Scientist: The target is a Bacillus protein containing a LuxR-type helix-turn-helix domain, and this sequence may be just one domain of it: MKRMLTERELEVAIYVAKGLTDAEISRKIYVSPRRISTIINHIKEKWHIHSRVELGILVYHYGFIDAPLFSNKESHLFEKVAQ

The starting binder is an antibody Fv: VH: QVQLVQSGAEVKKPGSSVKVSCKASGYTFTRFFISWVRQAPGQGLEYLGIIWPKLDVTNYNEKFKGRVTITADKSTSTAYMELSSLRSEDTAVYYCARTEWIKEDPEDLRDVWGQGTMVTVSS VL: DVVMTQSPLSLPVTLGQPASISCRSSQSLDSQSIPRYLYWFQQRPGQSPRRLIYETSNRDSGVPDRFSGSGSGTDFTLKISRVEAEDVGVYYCMQGLYLTATFGQGTKLEIK

Predicted starting complex, target first:
Amino acid sequence: MKRMLTERELEVAIYVAKGLTDAEISRKIYVSPRRISTIINHIKEKWHIHSRVELGILVYHYGFIDAPLFSNKESHLFEKVAQ
Amino acid sequence: QVQLVQSGAEVKKPGSSVKVSCKASGYTFTRFFISWVRQAPGQGLEYLGIIWPKLDVTNYNEKFKGRVTITADKSTSTAYMELSSLRSEDTAVYYCARTEWIKEDPEDLRDVWGQGTMVTVSS
Amino acid sequence: DVVMTQSPLSLPVTLGQPASISCRSSQSLDSQSIPRYLYWFQQRPGQSPRRLIYETSNRDSGVPDRFSGSGSGTDFTLKISRVEAEDVGVYYCMQGLYLTATFGQGTKLEIK
């Protein structure tokens, strides 16, 4: 069985990585906050992670979002922290 | 039946831009990523970048950042790849392909490629 | 970037004999969260590429069972148990671990 995300799961994962709360995601995709929480738990299970922070890191790590808030100077800071 | 149909061959001068279209049919356009790959004559495959049309998520091969732009028009189910500041080494066949990053239907796992678009850059 | 290195780059094979193509990645493709991001493609002369193998070892629909893929970490192999005339073409490995994929250099399979 593949551990790829569904369309809805990937959509939610990207919004989480962009910093949206469950309530904000709920309003964007017209799904209850309880359902958003369930979706996030399914993503965590598929990706073998335990936290929203790890989820955001993986979304960025795999290239689903850029780091548009960082300049070239600031990208080196991010690399130091990741060590 | 799933199909990607690309725009026709182009001849361009160095320094200009090219925009290749890729029209999708036979599936829900927003459910899959569209990748762009090129192949210079007698050479191997080279990845340019990818788009997820649902959220306009893009990612580009670092070699081409600043020169390549990939977009999608959901209303026409069409993806586009634009390469600017063309050089002779950009002469290649350019392919779009539907790639699997989202699992929606286990029966529809096959990749689909466009027919390719020859872009010739000559002075 | 993840560098994919294939060997051999040229592979002349007698009809009916086995063929084996090696692919090595510059980093592990066994991501803890998303396993097995190694793919194999075939390009016959004059045609668009076609995926043969996804997730290291799974054949796409319509791919003959004489094709098999294996490997883990950084070392991967595509095998053809009995080469047929229709197998002529160039074979590419590709990593799909990251959204920005990379291909190997290609292995040209020819019948001698």
């Amino acid at each position: 069985m593949k551990r790829m995300l569904t369309e809805r799961e990937l959509e939610v994962a990207i919004y989480v990585a962009k910093g949206l709360t469950d309530a904000e995601i709920s309003r964007k995709i017209y799904v209850s906050p309880r359902r958003i929480s369930t979706i996030i738990n399914h993503i965590k299970e598929k990706w073998h992670i335990h936290s929203r922070v790890e989820l955001g890191i993986l979304v960025y790590h795999y290239g689903f979002i850029d780091a548009p808030l960082f300049s070239n100077k600031e990208s080196h800071l991010f690399e130091k922290v990741a060590q | 039946q799933v199909q990607l149909v690309q725009s026709g061959a182009e001849v361009k001068k160095p320094g200009s831009s090219v925009k290749v279209s890729c029209k999708a049919s036979g599936y829900t356009f927003t459910r899959f990523f569209i990748s762009w790959v090129r192949q210079a004559p007698g050479q191997g495959l080279e990845y340019l970048g990818i788009i997820w049309p649902k959220l306009d998520v893009t990612n580009y091969n670092e070699k081409f950042k600043g020169r390549v732009t990939i977009t999608a028009d959901k209303s026409t189910s069409t993806a586009y790849m634009e390469l600017s500041s063309l050089r002779s080494e950009d002469t290649a066949v350019y392919y779009c392909a539907r790639t699997e990053w989202i699992k929606e239907d286990p029966e529809d796992l096959r990749d689909v490629w466009g027919q390719g678009t020859m872009v010739t850059v000559s002075s | 970037d993840v560098v994919m290195t294939q060997s051999p780059l040229s592979l002349p094979v007698t009809l009916g004999q086995p063929a084996s193509i090696s692919c090595r990645s510059s980093q592990s493709l066994d991501s803890q969260s998303i396993p097995r991001y190694l793919y194999w493609f075939q390009q016959r002369p004059g045609q668009s590429p076609r995926r043969l193998i996804y997730e290291t070892s799974n054949r796409d629909s319509g791919v003959p069972d004489r094709f098999s893929g294996s490997g883990s970490g950084t070392d991967f192999t595509l095998k053809i148990s009995r080469v047929e005339a229709e197998d002529v073409g160039v074979y590419y490995c590709m990593q799909g671990l990251y959204l920005t994929a990379t291909f190997g250099q290609g292995t040209k399979l020819e019948i001698k």

Where does it sit?

Colleague: On a helical face bearing the target's Glu7, Leu10, Glu11 and Ile14, along with Met4 and the stretch from His61 to Phe64. Numbering runs sequentially along each chain, not by an antibody scheme. All structures and outcomes here come from comparing computed models of the interface, not from measurement.

Scientist: Heavy-chain Leu55, in CDR-H2, rests against the target's Glu11 and Ile14. Does L55V disrupt association with the target?

Colleague: Yes, predicted association is severely disrupted. The mutant cannot be placed reliably, perhaps because valine is too short to cover that patch. The starting design remains the reference, the best so far against which each mutant is compared.

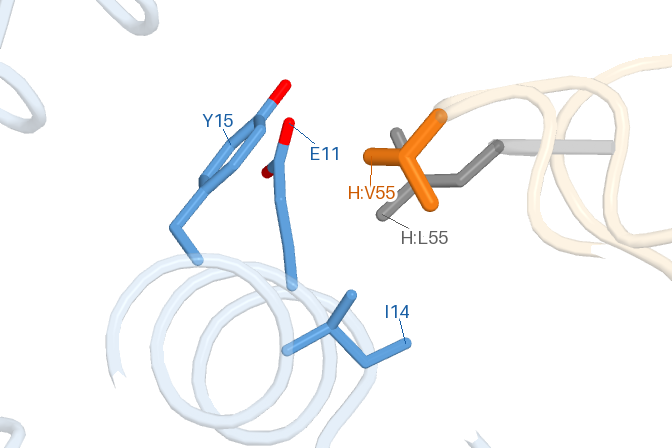
Heavy-chain L55V, with the old side chain in grey, the new one in orange, and the target's Glu11, Ile14 and Tyr15 in blue. These views use one predicted model apiece and draw its polar contacts as dashes; only those that persist from model to model count as bonds in the text.

Scientist: Heavy-chain Leu109, in CDR-H3, has no consistent contact with the target. Does L109I favour binding or disfavour it?

Colleague: Neither, the prediction suggests. Isoleucine makes no lasting contact either. Heavy-chain Glu104 loses both a hydrogen bond to the backbone of the target's Glu7 and a close approach to its like charge, changes that may offset each other. The reference stands.

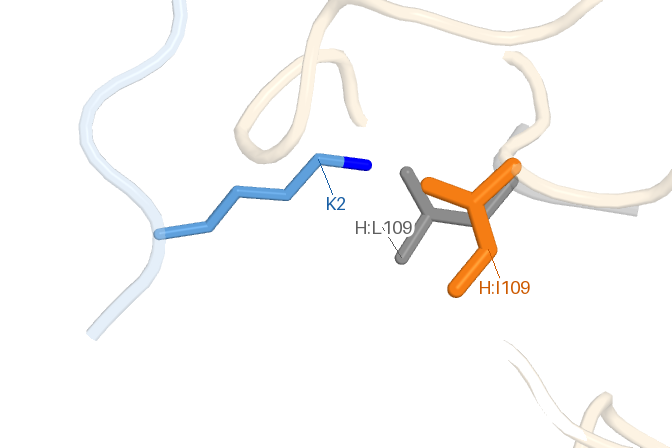
Heavy-chain L109I, shown with the target's Lys2.

Scientist: Heavy-chain Lys54, in CDR-H2, forms salt bridges with the target's Glu7 and Glu11, though it lies near the positive Arg8. In which direction does K54Y push binding?

Colleague: Sharply downward in the prediction, with no dependable pose. Neutral tyrosine cannot replace those salt bridges, which probably outweigh any repulsion from Arg8. Lysine stays.

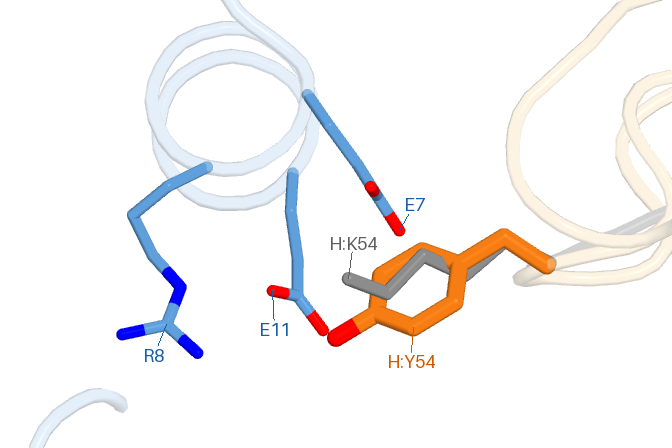
Heavy-chain K54Y laid onto the reference pose, with the target's Glu7, Arg8 and Glu11.

Scientist: Heavy-chain Asn59, also in CDR-H2, hydrogen-bonds to the backbone of the target's Gly63. Does N59D disrupt association?

Colleague: Yes, modelled association suffers greatly, and no clear arrangement emerges. Aspartate keeps the bulk but cannot donate a hydrogen bond, and its charge may sit poorly by a target loop that carries Asp66. The edit is dropped.

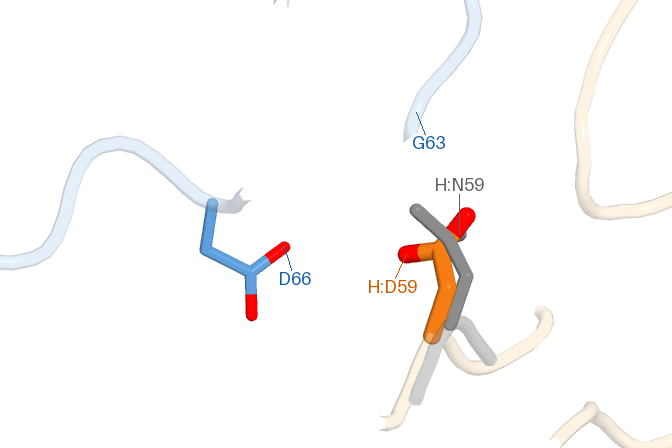
Heavy-chain N59D laid onto the reference pose, with the target's Gly63 and Asp66.

Scientist: Heavy-chain N59G removes that same side chain from beside the target's Gly63. Does it favour binding or disfavour it?

Colleague: It strongly favours predicted binding, and this mutant becomes the reference. Glycine holds no stable contact. Heavy-chain Lys54 is no longer close to the target's Arg8, and heavy-chain Glu104 loses its hydrogen bond to the target's Glu7. These contacts hardly explain so large a gain. Possibly asparagine and aspartate both crowd the target loop, while glycine lets the surfaces settle together.

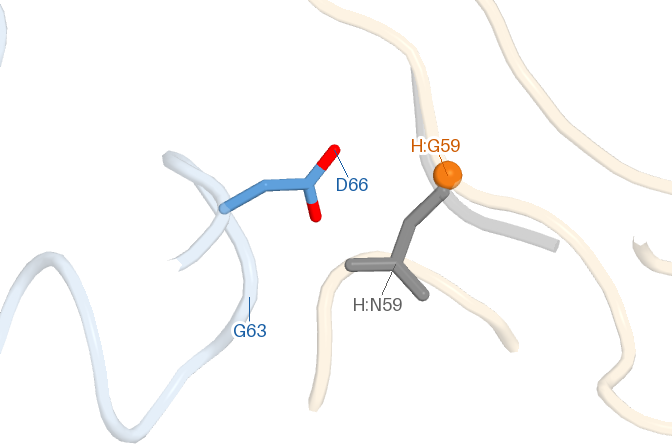
Heavy-chain N59G, shown with the target's Gly63 and Asp66.

Scientist: In this reference, heavy-chain Leu55 touches the target's Glu11, Ile14 and Tyr15. In which direction does L55W push binding?

Colleague: Far downward, as computed. The mutant finds no convincing pose, so leucine stays. Tryptophan may be too bulky to lie against this helix.

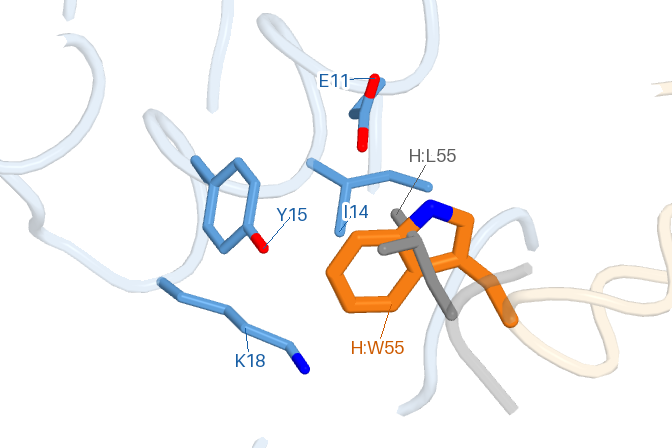
Heavy-chain L55W, shown with the target's Glu11, Ile14, Tyr15 and Lys18.

Scientist: Heavy-chain Val57, in CDR-H2, nestles against the target's Ile14 and Phe64. Does V57A disrupt association?

Colleague: Yes, it is predicted to disrupt it badly, leaving the binder's placement uncertain. Alanine's single methyl probably cannot fill the space between those hydrophobic residues. Valine is kept.

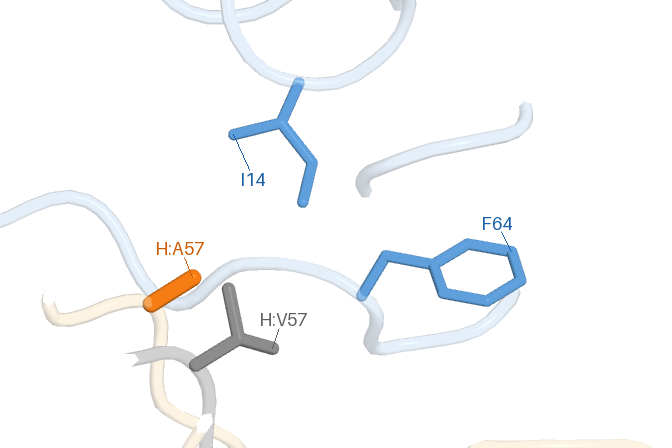
Heavy-chain V57A, shown with the target's Ile14 and Phe64.

Scientist: Back at heavy-chain Leu55, against the target's Glu11, Ile14 and Tyr15, does L55Y favour binding or disfavour it?

Colleague: It heavily disfavours modelled binding and yields no trustworthy pose, so the reference holds. With valine, tryptophan and tyrosine all faring poorly, the spot seems to need leucine's size and shape, beyond mere hydrophobicity.

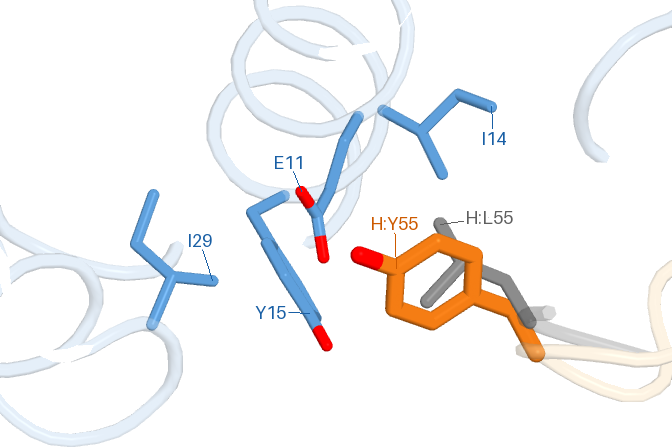
Heavy-chain L55Y laid onto the reference pose, with the target's Glu11, Ile14, Tyr15 and Ile29.

Scientist: Light-chain Tyr98, in CDR-L3, lies against the target's His61 and Tyr62. In which direction does Y98D push binding?

Colleague: Steeply downward, by prediction, and the complex has no well-defined arrangement. A small, charged aspartate likely cannot replace the broad ring surface that meets those aromatic residues. Tyrosine remains.

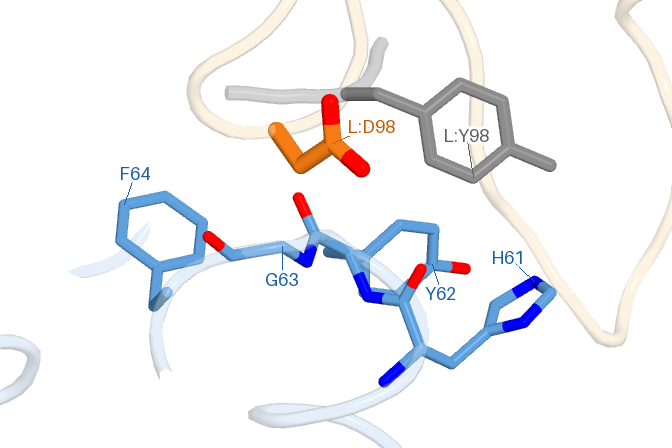
Light-chain Y98D laid onto the reference pose, with the target's His61, Tyr62, Gly63 and Phe64.

Scientist: Heavy-chain Lys103, in CDR-H3, only grazes the target's Lys2 and Met4 through Glu7. Does K103L disrupt association?

Colleague: No, predicted association is promoted. Leucine settles against the target's Glu7 and Leu10. Heavy-chain Lys54, Ile102 and Glu104 also gain packing against the target's Glu7, Phe64 and Met4, respectively. A nonpolar side chain probably suits the surface around Leu10 better than a charge that is costly to bury. The reference now carries heavy-chain N59G/K103L.

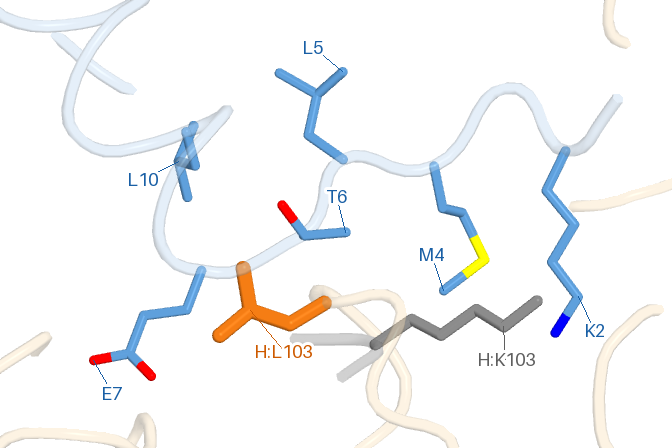
Heavy-chain K103L, shown with the target's Lys2, Met4, Leu5, Thr6, Glu7 and Leu10.

Scientist: Heavy-chain Arg31, in CDR-H1, leans on the target's Glu7 and forms a salt bridge with it. Does R31H favour binding or disfavour it?

Colleague: It greatly disfavours computed binding. Histidine still touches Glu7 and hydrogen-bonds to it, but the salt bridge is gone and the binder shifts. A shorter, mostly neutral side chain is apparently a poor substitute for arginine's reach and charge. Arginine stays.

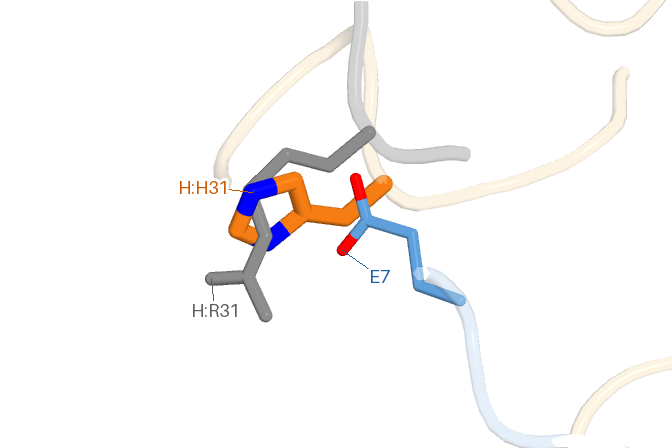
Heavy-chain R31H, shown with the target's Glu7.

Scientist: Heavy-chain Trp101, in CDR-H3, just brushes the target's Met4. In which direction does W101I push binding?

Colleague: Upward, according to the prediction. Isoleucine makes fuller contact with Met4, perhaps because it fits where the wide ring could not. The gain comes although heavy-chain Arg31 and Lys54 lose packing against the target's Glu7 and Glu11, respectively. The edit joins the reference.

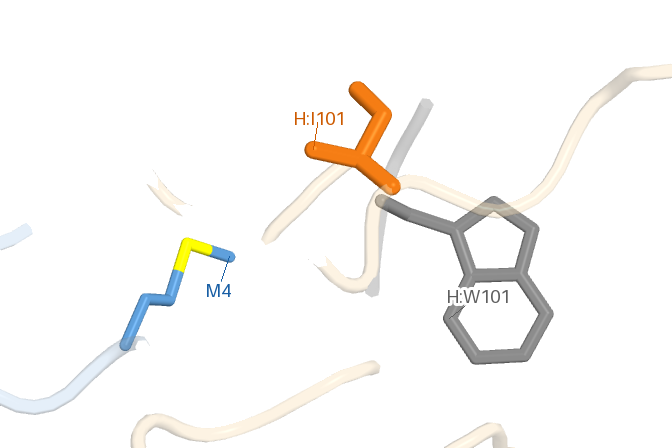
Heavy-chain W101I, shown with the target's Met4.

Scientist: Light-chain Ser33, in CDR-L1, touches the target's Trp47 and hydrogen-bonds to its backbone. Does S33P disrupt association?

Colleague: No, modelled association is essentially unaffected. Proline keeps neither contact, but heavy-chain Arg31 and Leu55 gain packing against the target's Glu7 and Tyr15, respectively, which may compensate. The reference keeps serine.

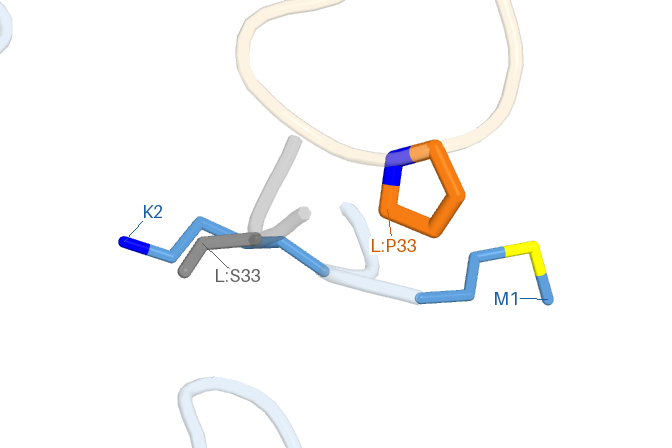
Light-chain S33P, with the reference binder laid onto the mutant's pose and the target's Met1 and Lys2 drawn.

Scientist: Light-chain Gln32, in the same loop, makes only glancing contact with the target's Arg3 and His48. Does Q32S favour binding or disfavour it?

Colleague: Neither, it seems from the prediction. Serine has no persistent contact, and glutamine was probably contributing little. The edit is not carried forward.

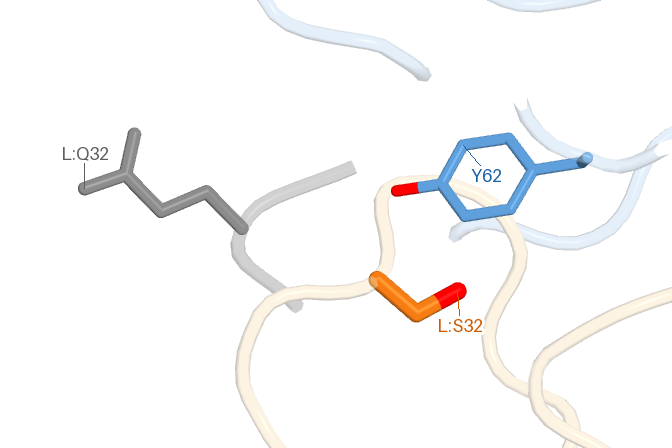
Light-chain Q32S, with the reference binder laid onto the mutant's pose and the target's Tyr62 drawn.

Scientist: Light-chain Ile34, also in CDR-L1, sits against the target's Trp47 and Tyr62. In which direction does I34L push binding?

Colleague: Nowhere much; predicted binding stays put. Leucine meets the same two rings, so the isomers probably do the same job. Its backbone adds a hydrogen bond to the target's Arg3, while heavy-chain Arg31 and light-chain Ser33 gain contact with the target's Glu7 and Tyr62, respectively, without evident benefit. The reference is unchanged.

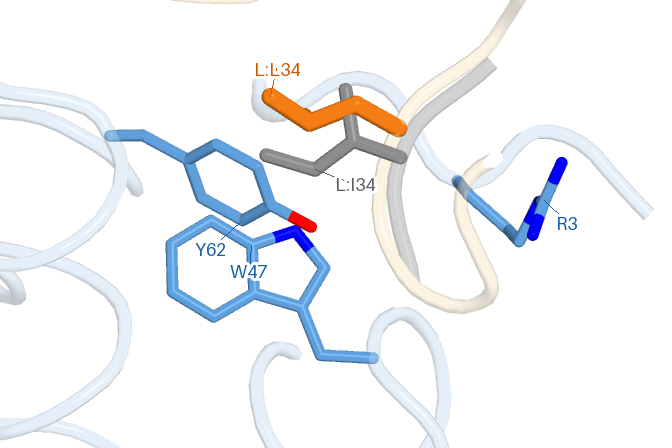
Light-chain I34L, shown with the target's Arg3, Trp47 and Tyr62.

Scientist: Which design is best overall?

Colleague: The one with heavy-chain N59G/W101I/K103L and the starting light chain. Its interface is modelled with confidence, and it is predicted to bind far better than the start. Its sequence is: VH: QVQLVQSGAEVKKPGSSVKVSCKASGYTFTRFFISWVRQAPGQGLEYLGIIWPKLDVTGYNEKFKGRVTITADKSTSTAYMELSSLRSEDTAVYYCARTEIILEDPEDLRDVWGQGTMVTVSS VL: DVVMTQSPLSLPVTLGQPASISCRSSQSLDSQSIPRYLYWFQQRPGQSPRRLIYETSNRDSGVPDRFSGSGSGTDFTLKISRVEAEDVGVYYCMQGLYLTATFGQGTKLEIK

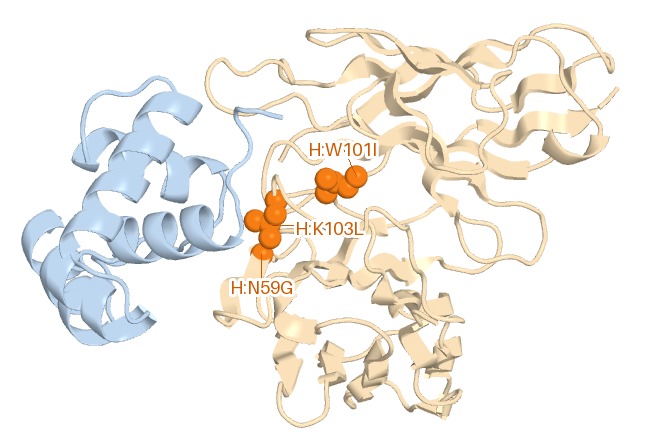
The whole final complex, with the target in pale blue, the binder in pale orange and the side chains that differ from the start as orange spheres.

Scientist: What does this target want from a binder?

Colleague: The predictions favour positive charges at heavy-chain 31 and 54, paired with the target's Glu7 and, for Lys54, Glu11 too. They also favour closely fitted aliphatic side chains: heavy-chain Leu55 against the target's Glu11 and Ile14, and heavy-chain Val57, Ile101 and Leu103 against the target's Phe64, Met4 and Leu10, respectively. Glycine fares best of the residues tried at heavy-chain 59, and light-chain Tyr98 supplies a ring for the target's His61 and Tyr62. Heavy-chain Phe33 and Trp52 and light-chain Leu99 also line the interface, though no mutant tests them.

The edits at heavy-chain 109 and light-chain 32 to 34 make little difference. What the predictions argue against is removing either positive charge, shrinking heavy-chain 55 or 57, putting a large aromatic at heavy-chain 55, or placing aspartate at heavy-chain 59 or light-chain 98.